# Editing a minibinder against a bacterial adhesin

The target was a bacterial adhesin.

Target sequence: MTEGWEHVLSRHFNPEVNASQFTIGQAELRTLPQSAEVVSTPVTRTLESAQGIRYVREVDIGHPIGIDKFSGQPTSIMTVLTDKFGNLITTTPGFIK

Starting binder sequence: SRKEEERERKSILSKLNGISKLTRKIIRDFKSGKISKSDANRILRALKKALDDVLIEIIYDGPDREELYRAYNRALRAIREFERLIKAHQ

Predicted starting complex, target first:
């Protein structure tokens, strides 16, 4: 379990937190960041962090995977952030700006 | 709610400005010899971690993250300056 997964579970599988919430199970979610759908999606942009560049992918999974906290509506969009080695930094339902 | 989102934005901005301010204070203390190189490296690692945690909060904030990203970049530049000073120190 990477530090990224600990963050995802504590925030996006926790309805007490003001964050978008995944509506699929953890087992399914764990298959997605390295899936063909995600890996084949071009990087949308990069973000500079104090510990390296973060690579952002905004992926249409093709079916609802969570609730977007801003709209309150189901979304099929999953945002995935990785480091340059492909290790998961974080993921959330919906787009980020 | 809109009110909740605005409170989160202000909280994130406060954290970013706090990191910038603290980093600049630590740089002054390091230059004056109040902080050893070993302690400076430990503080640098903590500042990097704190800033990375706030970056994650920024990506989850609502539309128009431009103000937050600008504050984020100010904090990042301060941390990079601190790192350069530590590496140059004998």
């Amino acid at each position: 379990m990477t530090e990224g997964w600990e963050h995802v579970l504590s925030r996006h599988f926790n309805p007490e937190v003001n964050a978008s919430q995944f509506t699929i199970g953890q087992a399914e979610l764990r298959t997605l960041p390295q899936s063909a759908e995600v890996v084949s999606t071009p990087v949308t942009r990069t973000l500079e962090s104090a510990q390296g560049i973060r690579y952002v992918r905004e992926v249409d999974i093709g079916h609802p995977i969570g609730i977007d906290k801003f709209s309150g509506q189901p979304t099929s969009i999953m945002t995935v952030l990785t480091d340059k080695f492909g290790n998961l930094i974080t993921t959330t339902p919906g787009f980020i700006k | 709610s809109r009110k909740e989102e605005e409170r989160e934005r202000k909280s994130i901005l406060s954290k970013l400005n706090g990191i910038s301010k603290l980093t600049r204070k630590i740089i002054r203390d390091f230059k004056s010899g109040k902080i050893s190189k070993s302690d400076a490296n430990r503080i640098l690692r903590a500042l990097k971690k704190a800033l990375d945690d706030v970056l994650i909060e920024i990506i989850y904030d609502g539309p128009d993250r431009e103000e937050l990203y600008r504050a984020y970049n100010r904090a990042l530049r301060a941390i990079r300056e601190f790192e350069r000073l530590i590496k140059a120190h004998q």

Nothing was measured in a lab, so every structure and outcome here is a computed prediction.

1. The first design changed Y to I at position 60 and Y to R at position 72, and was predicted to perform better than the starting sequence. On the binder's second helix, Y60 had lain against target R11, H12, T90 and T92, with hydrogen bonds to H12, T90 and K69. The smaller I60 touched only T92. On the third helix, R72 preserved the hydrogen bond to the target's E48 backbone. Binder D52 and I59 gained contacts, so the helix may have settled more comfortably, though neither edit could be credited alone. Both were carried forward in the new parent sequence.

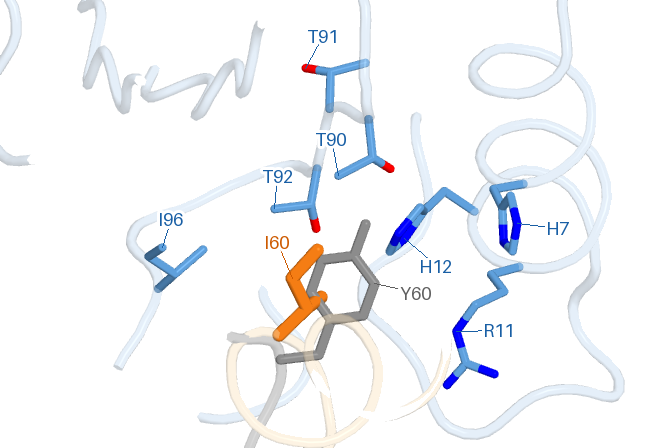
Y to I at position 60 near target R11, H12, T90 and T92, with the old side chain gray, the new one orange and target residues blue. Dashes in these pictures mark polar contacts in a single prediction; the discussion ignores those that don't recur across predictions.

2. The way I see it, E to L at position 8 with R to E at position 72 was a predicted loss for binding. Position 8, on the first helix, only grazed the target either way. E72 lost the hydrogen bond to target E48, and may have been repelled by that fellow acid.

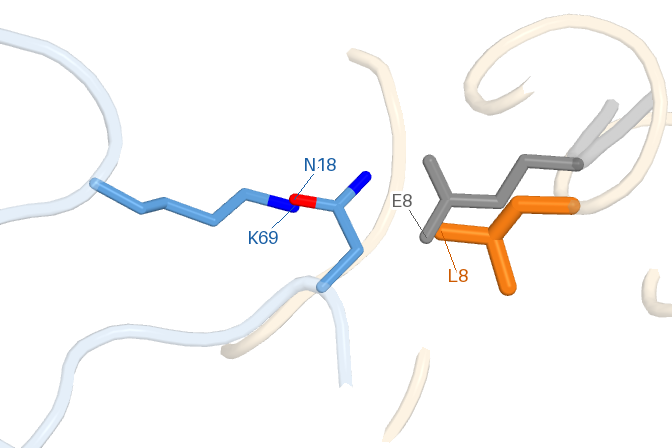
E to L at position 8, with target N18 and K69.

3. For K to D at position 49, the prediction was weaker binding than the parent sequence. On the second helix, K49 had rested against target E3, whereas D49 hydrogen-bonded to target Q51. A long, positive side chain probably suited the acidic E3 better than a short, negative one.

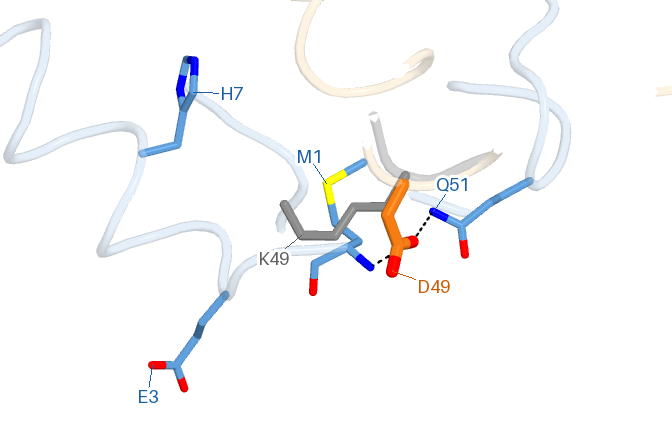
K to D at position 49, with target E3, H7 and Q51.

4. The variant with D to E at position 61 and L to I at position 76 was predicted to perform far worse than the parent sequence. E61, at the end of the second helix, kept the aspartate's contacts with target R11, A19 and K69. On the third helix, I76 lost leucine's contact with target A50, perhaps because it branches closer to the backbone. This design could not divide the blame.

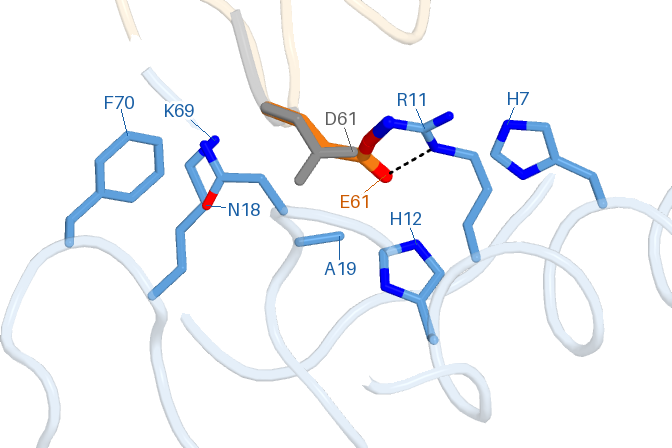
D to E at position 61, with target R11, A19 and K69.

5. I read D to I at position 52 with G to Y at position 62 as a large loss for predicted binding. D52, on the second helix, had hydrogen-bonded to target S49, A50 and Q51 and formed a salt bridge with R54. The backbone of G62, in the following loop, had bonded to target K97. The variant could not be placed reliably on the target, but isoleucine's side chain cannot make such polar bonds, which offered a plausible cause.

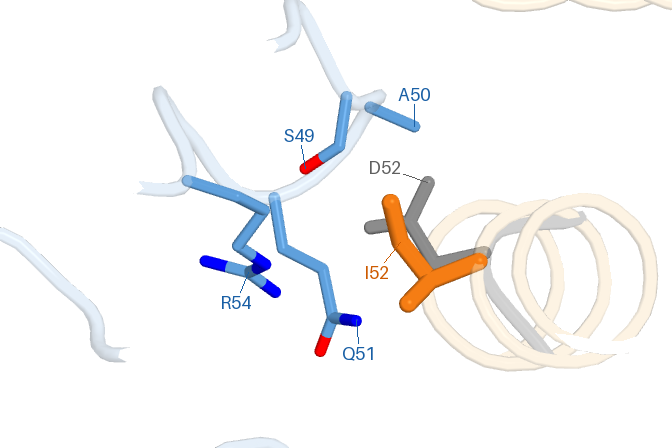
D to I at position 52, with the variant laid onto the earlier design's pose beside target S49, A50, Q51 and R54.

6. With I to T at position 56 and L to I at position 76, predicted binding weakened relative to the parent sequence. I56, on the second helix, had only brushed target I89 and T90, while T56 packed against H7 and T90. That did not offset the other changes: I76 again lost target A50, and binder hydrogen bonds to target E48 and K97 disappeared.

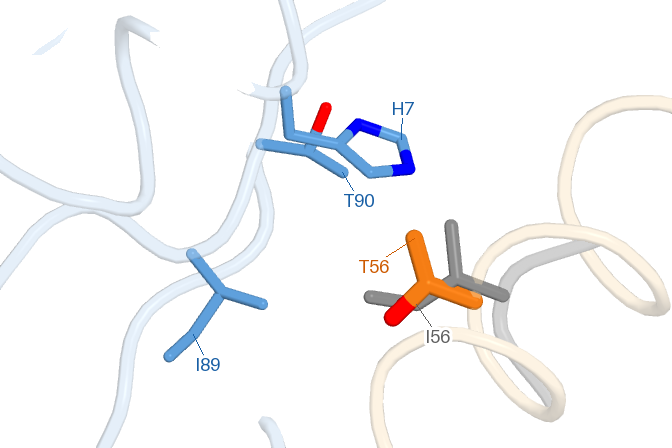
I to T at position 56, with target H7, I89 and T90.

7. The variant with G to F at position 62 was predicted to perform on par with the parent sequence. The loop lost its backbone hydrogen bond to target K97, and the ring found no lasting partner. However, binder P63 met target F70 and binder D61 formed a salt bridge with target K69, which may have compensated. That an aromatic residue was tolerated here pointed toward position 52 as the trouble in design 5.

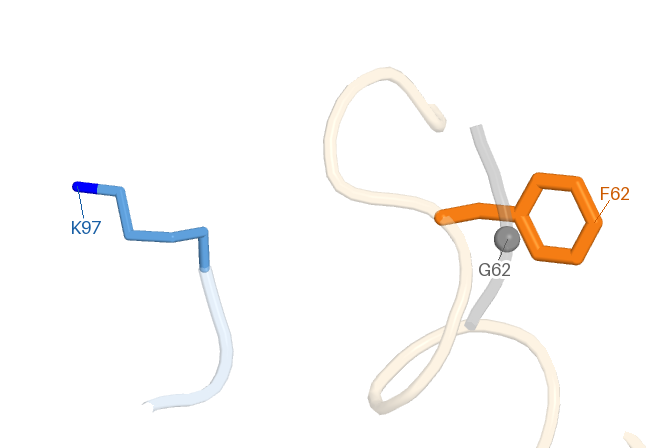
G to F at position 62, with target K97.

8. To my eye, K to F at position 48 with D to L at position 53 was a large predicted loss for binding. On the second helix, K48 had leaned on target A50, while D53 had no stable partner. Both edits replaced a charge with a hydrophobic group, but the variant's placement was too uncertain for contacts to explain the result.

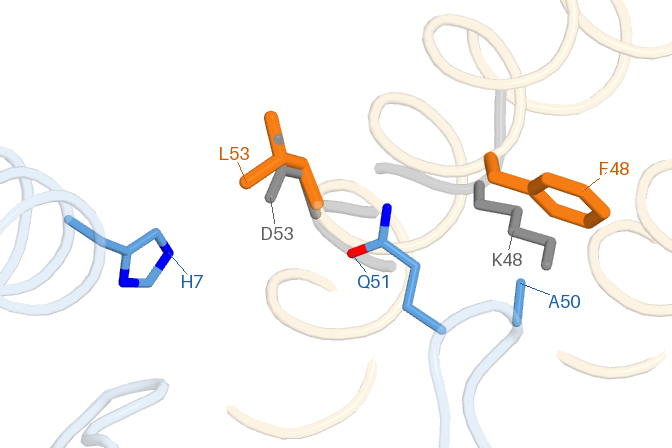
K to F at position 48 and D to L at position 53, with target H7, A50 and Q51.

9. For I to Y at position 56, predicted binding improved greatly over the parent sequence. Where isoleucine had scarcely reached the target, tyrosine packed against H7, L81 and I89 and hydrogen-bonded to R54. Its ring apparently filled a partly hydrophobic space while offering a hydroxyl to the polar edge. Binder E57 also gained a salt bridge with target R11, although binder D52 lost its bridge with R54. This design became the parent sequence.

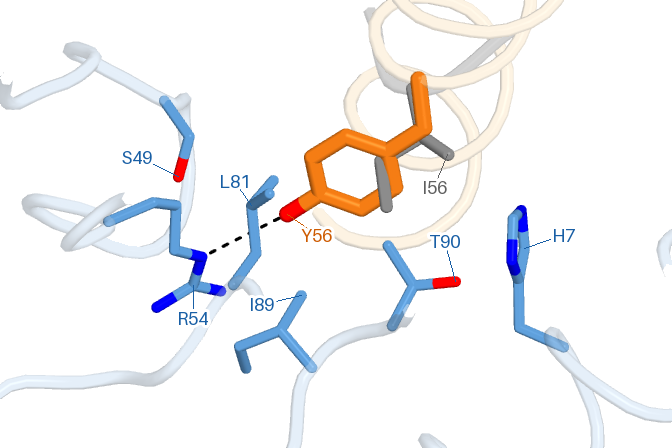
I to Y at position 56, with target H7, R54, L81 and I89.

10. The variant with K to L at position 48 and D to L at position 53 was predicted to match the parent sequence. The leucines touched target A50 and H7, respectively, just as the charged residues did in this parent. Neither contact seemed to need a charge. That cast suspicion on the phenylalanine in design 8, though the parent sequence had changed in between.

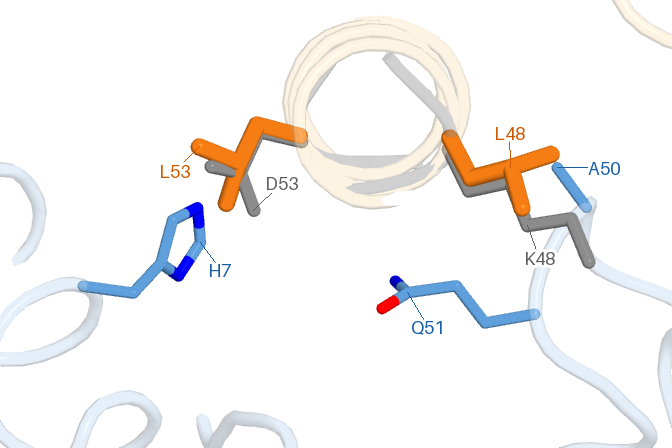
K to L at position 48 and D to L at position 53, with target H7, A50 and Q51.

11. As I see it, Y to E at position 56 was a large loss for predicted binding. Glutamate hydrogen-bonded to target H7 and packed against H7 and T90, but gave up L81, I89 and R54. Binder E57 also lost target R11. Taken with isoleucine and threonine, this suggested that the site rewarded a large ring more than polarity or hydrophobicity alone.

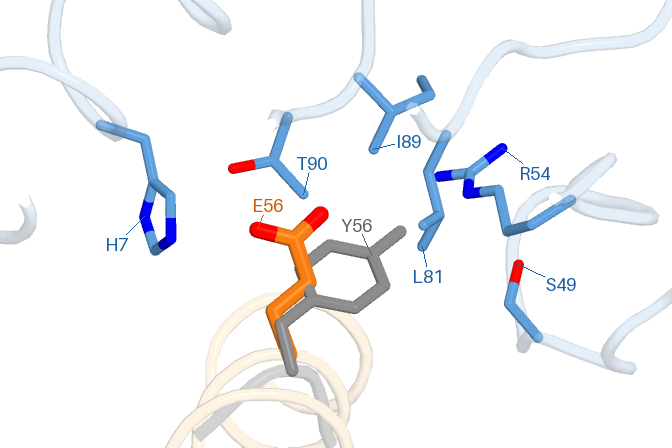
Y to E at position 56, with target H7, R54, L81, I89 and T90.

12. For D to E at position 61, this time alone, the prediction was weaker binding than the parent sequence. The salt bridge with target R11, the packing on A19 and the backbone hydrogen bond to K69 all remained, so the contacts did not explain the drop. Perhaps the longer, more flexible side chain made the same bonds at greater cost.

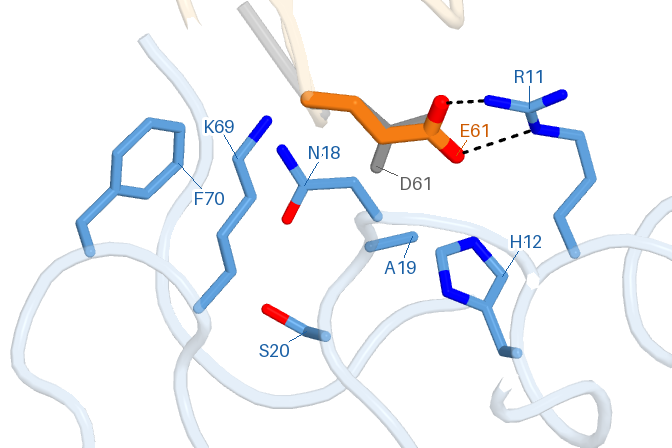
D to E at position 61, with target R11, A19 and K69.

13. The variant with E to R at position 4 and E to D at position 57 was predicted to perform worse than the parent sequence. R4, on the first helix, still touched target N18 and added a hydrogen bond to it. D57, on the second, kept the salt bridge with target R11 and added a hydrogen bond to H7. The new bonds left the decline unexplained, although aspartate is generally less comfortable in a helix.

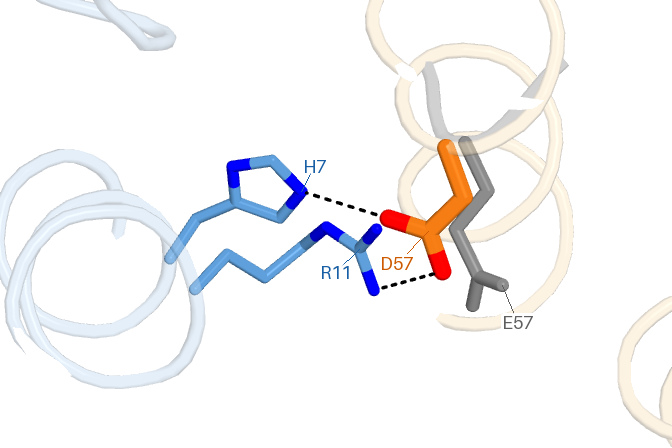
E to D at position 57, with target H7 and R11.

14. I count D to E at position 52 as a large predicted loss for binding. Glutamate still hydrogen-bonded to target S49 and Q51, and even formed a salt bridge with R54. But it lost the bonds to the backbone of A50 and Q51, while binder Y56 and E57 lost packing on target H7 and R11. Aspartate's short reach probably held this target loop at the proper distance.

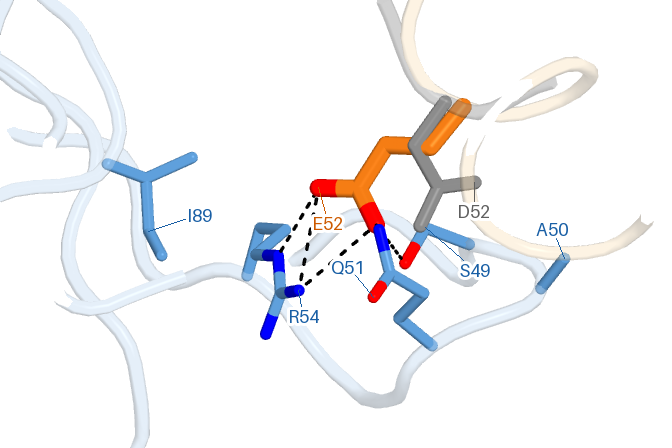
D to E at position 52, with target S49, A50, Q51 and R54.

15. With L to T at position 55 and D to Y at position 61, predicted binding fell far below the parent sequence. L55, on the second helix, had only skimmed target E48 and S49, and T55 made no lasting contact. Y61 surrendered the bonds to target R11 and K69 and the packing on A19, merely grazing K69 and F70. Losing an acid in this basic patch seemed the likelier cause, though the edits were not separated.

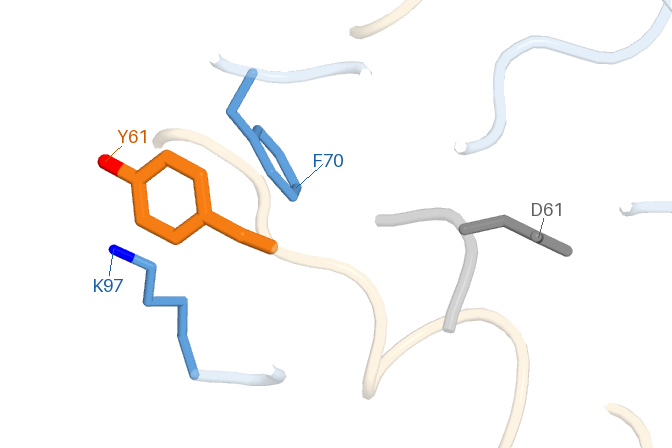
D to Y at position 61, with the old binder laid onto the new pose beside target F70 and K97.

16. The variant with I to K at position 59 was predicted to perform about as well as the parent sequence. Late in the second helix, lysine kept the backbone-to-backbone hydrogen bond with target K97, added another bond to that backbone and packed against L47. It also approached the positive target R45, and repulsion may have canceled those gains.

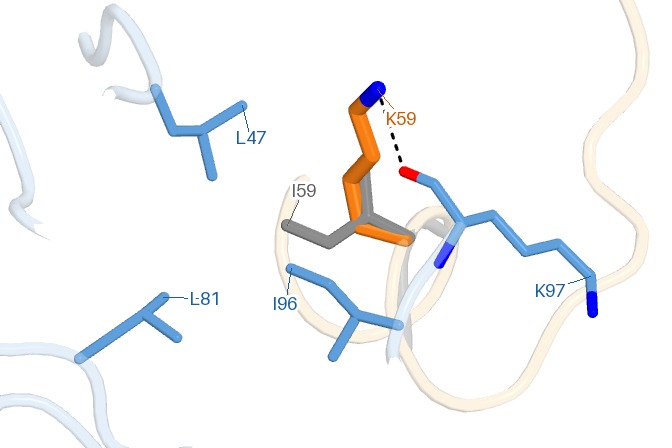
I to K at position 59, with target L47, L81, I96 and K97.

17. In my reading, K to R at position 48 was a non-event for predicted binding. Arginine rested on target A50 as lysine and leucine had, presumably through its hydrocarbon stem. Binder R72 lost its hydrogen bond to target E48, as in design 10, again without apparent cost.

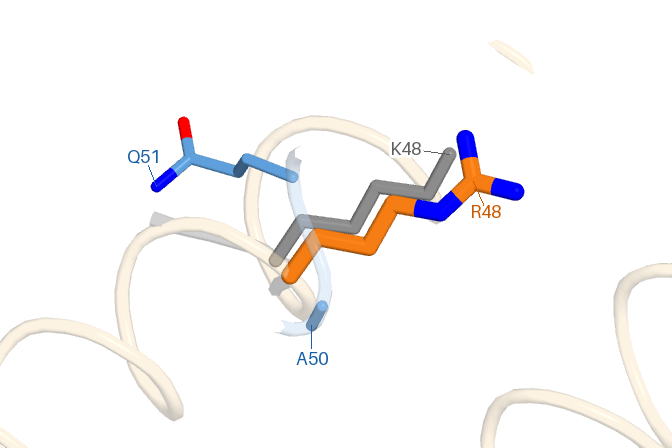
K to R at position 48, with target A50 and Q51.

18. For D to E at position 61 with L to F at position 76, predicted binding weakened relative to the parent sequence. E61 retained the aspartate's partners, and F76 reached target E48 as well as A50. Since E61 alone had already been unfavorable, I could infer only that the larger ring did not rescue it.

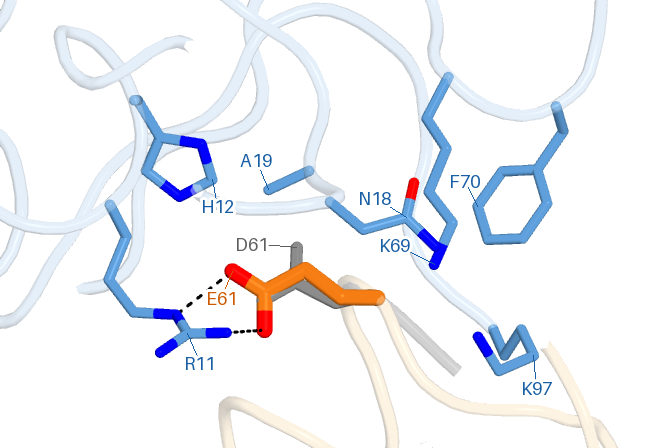
D to E at position 61, with target R11, A19 and K69.

19. The variant with E to Q at position 57 and D to E at position 61 was predicted to perform far worse than the parent sequence. Q57 still lay against target R11 but, being neutral, lost the salt bridge. E61 again kept its partners. The drop exceeded that of E61 alone, suggesting that the charge at position 57 mattered.

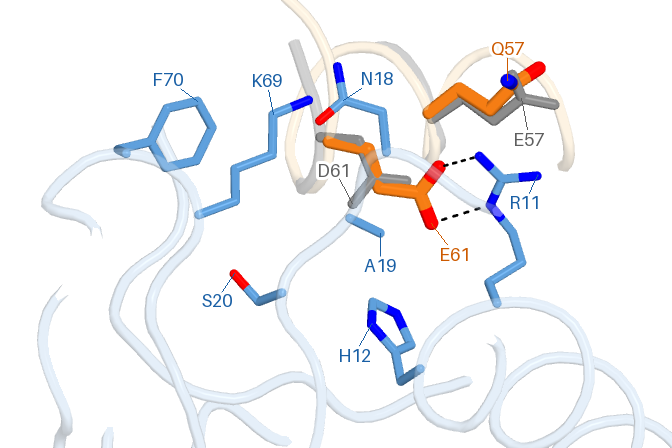
D to E at position 61 and E to Q at position 57, with target R11, A19 and K69.

The best overall was design 9, which carried I to Y at position 56, Y to I at position 60 and Y to R at position 72. It had a confidently modelled interface and was predicted to bind far better than the starting sequence.

Final binder sequence: SRKEEERERKSILSKLNGISKLTRKIIRDFKSGKISKSDANRILRALKKALDDVLYEIIIDGPDREELYRARNRALRAIREFERLIKAHQ

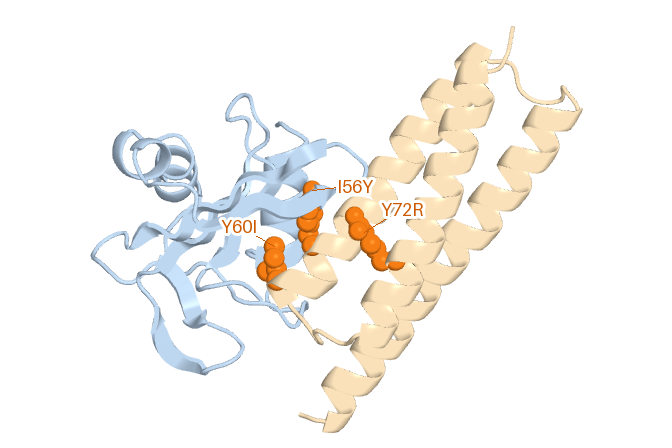
The whole final complex, with the target pale blue, the binder pale orange and the side chains that differ from the start as orange spheres.

So what did this target want? The predictions favored an interface carried by the binder's second helix: a short acid at position 52 to grip target S49, A50 and Q51, and a tyrosine at 56 to cover target H7, L81 and I89 while bonding to R54. They favored glutamate at 57 and aspartate at 61, both facing target R11, and lysine over aspartate at 49, near target E3. Isoleucine at 60 and arginine at 72 helped as a pair, while leucine at 76 maintained contact with target A50. Binder positions 48, 53, 59 and 62 tolerated some variety.

The predictions argued against lengthening the acids at 52 or 61, removing the charges facing target R11, or giving up the ring at 56. Isoleucine at 76 and phenylalanine at 48 were also suspect, though only seen alongside other edits. On this surface, the size and reach of a side chain appeared to matter as much as its charge.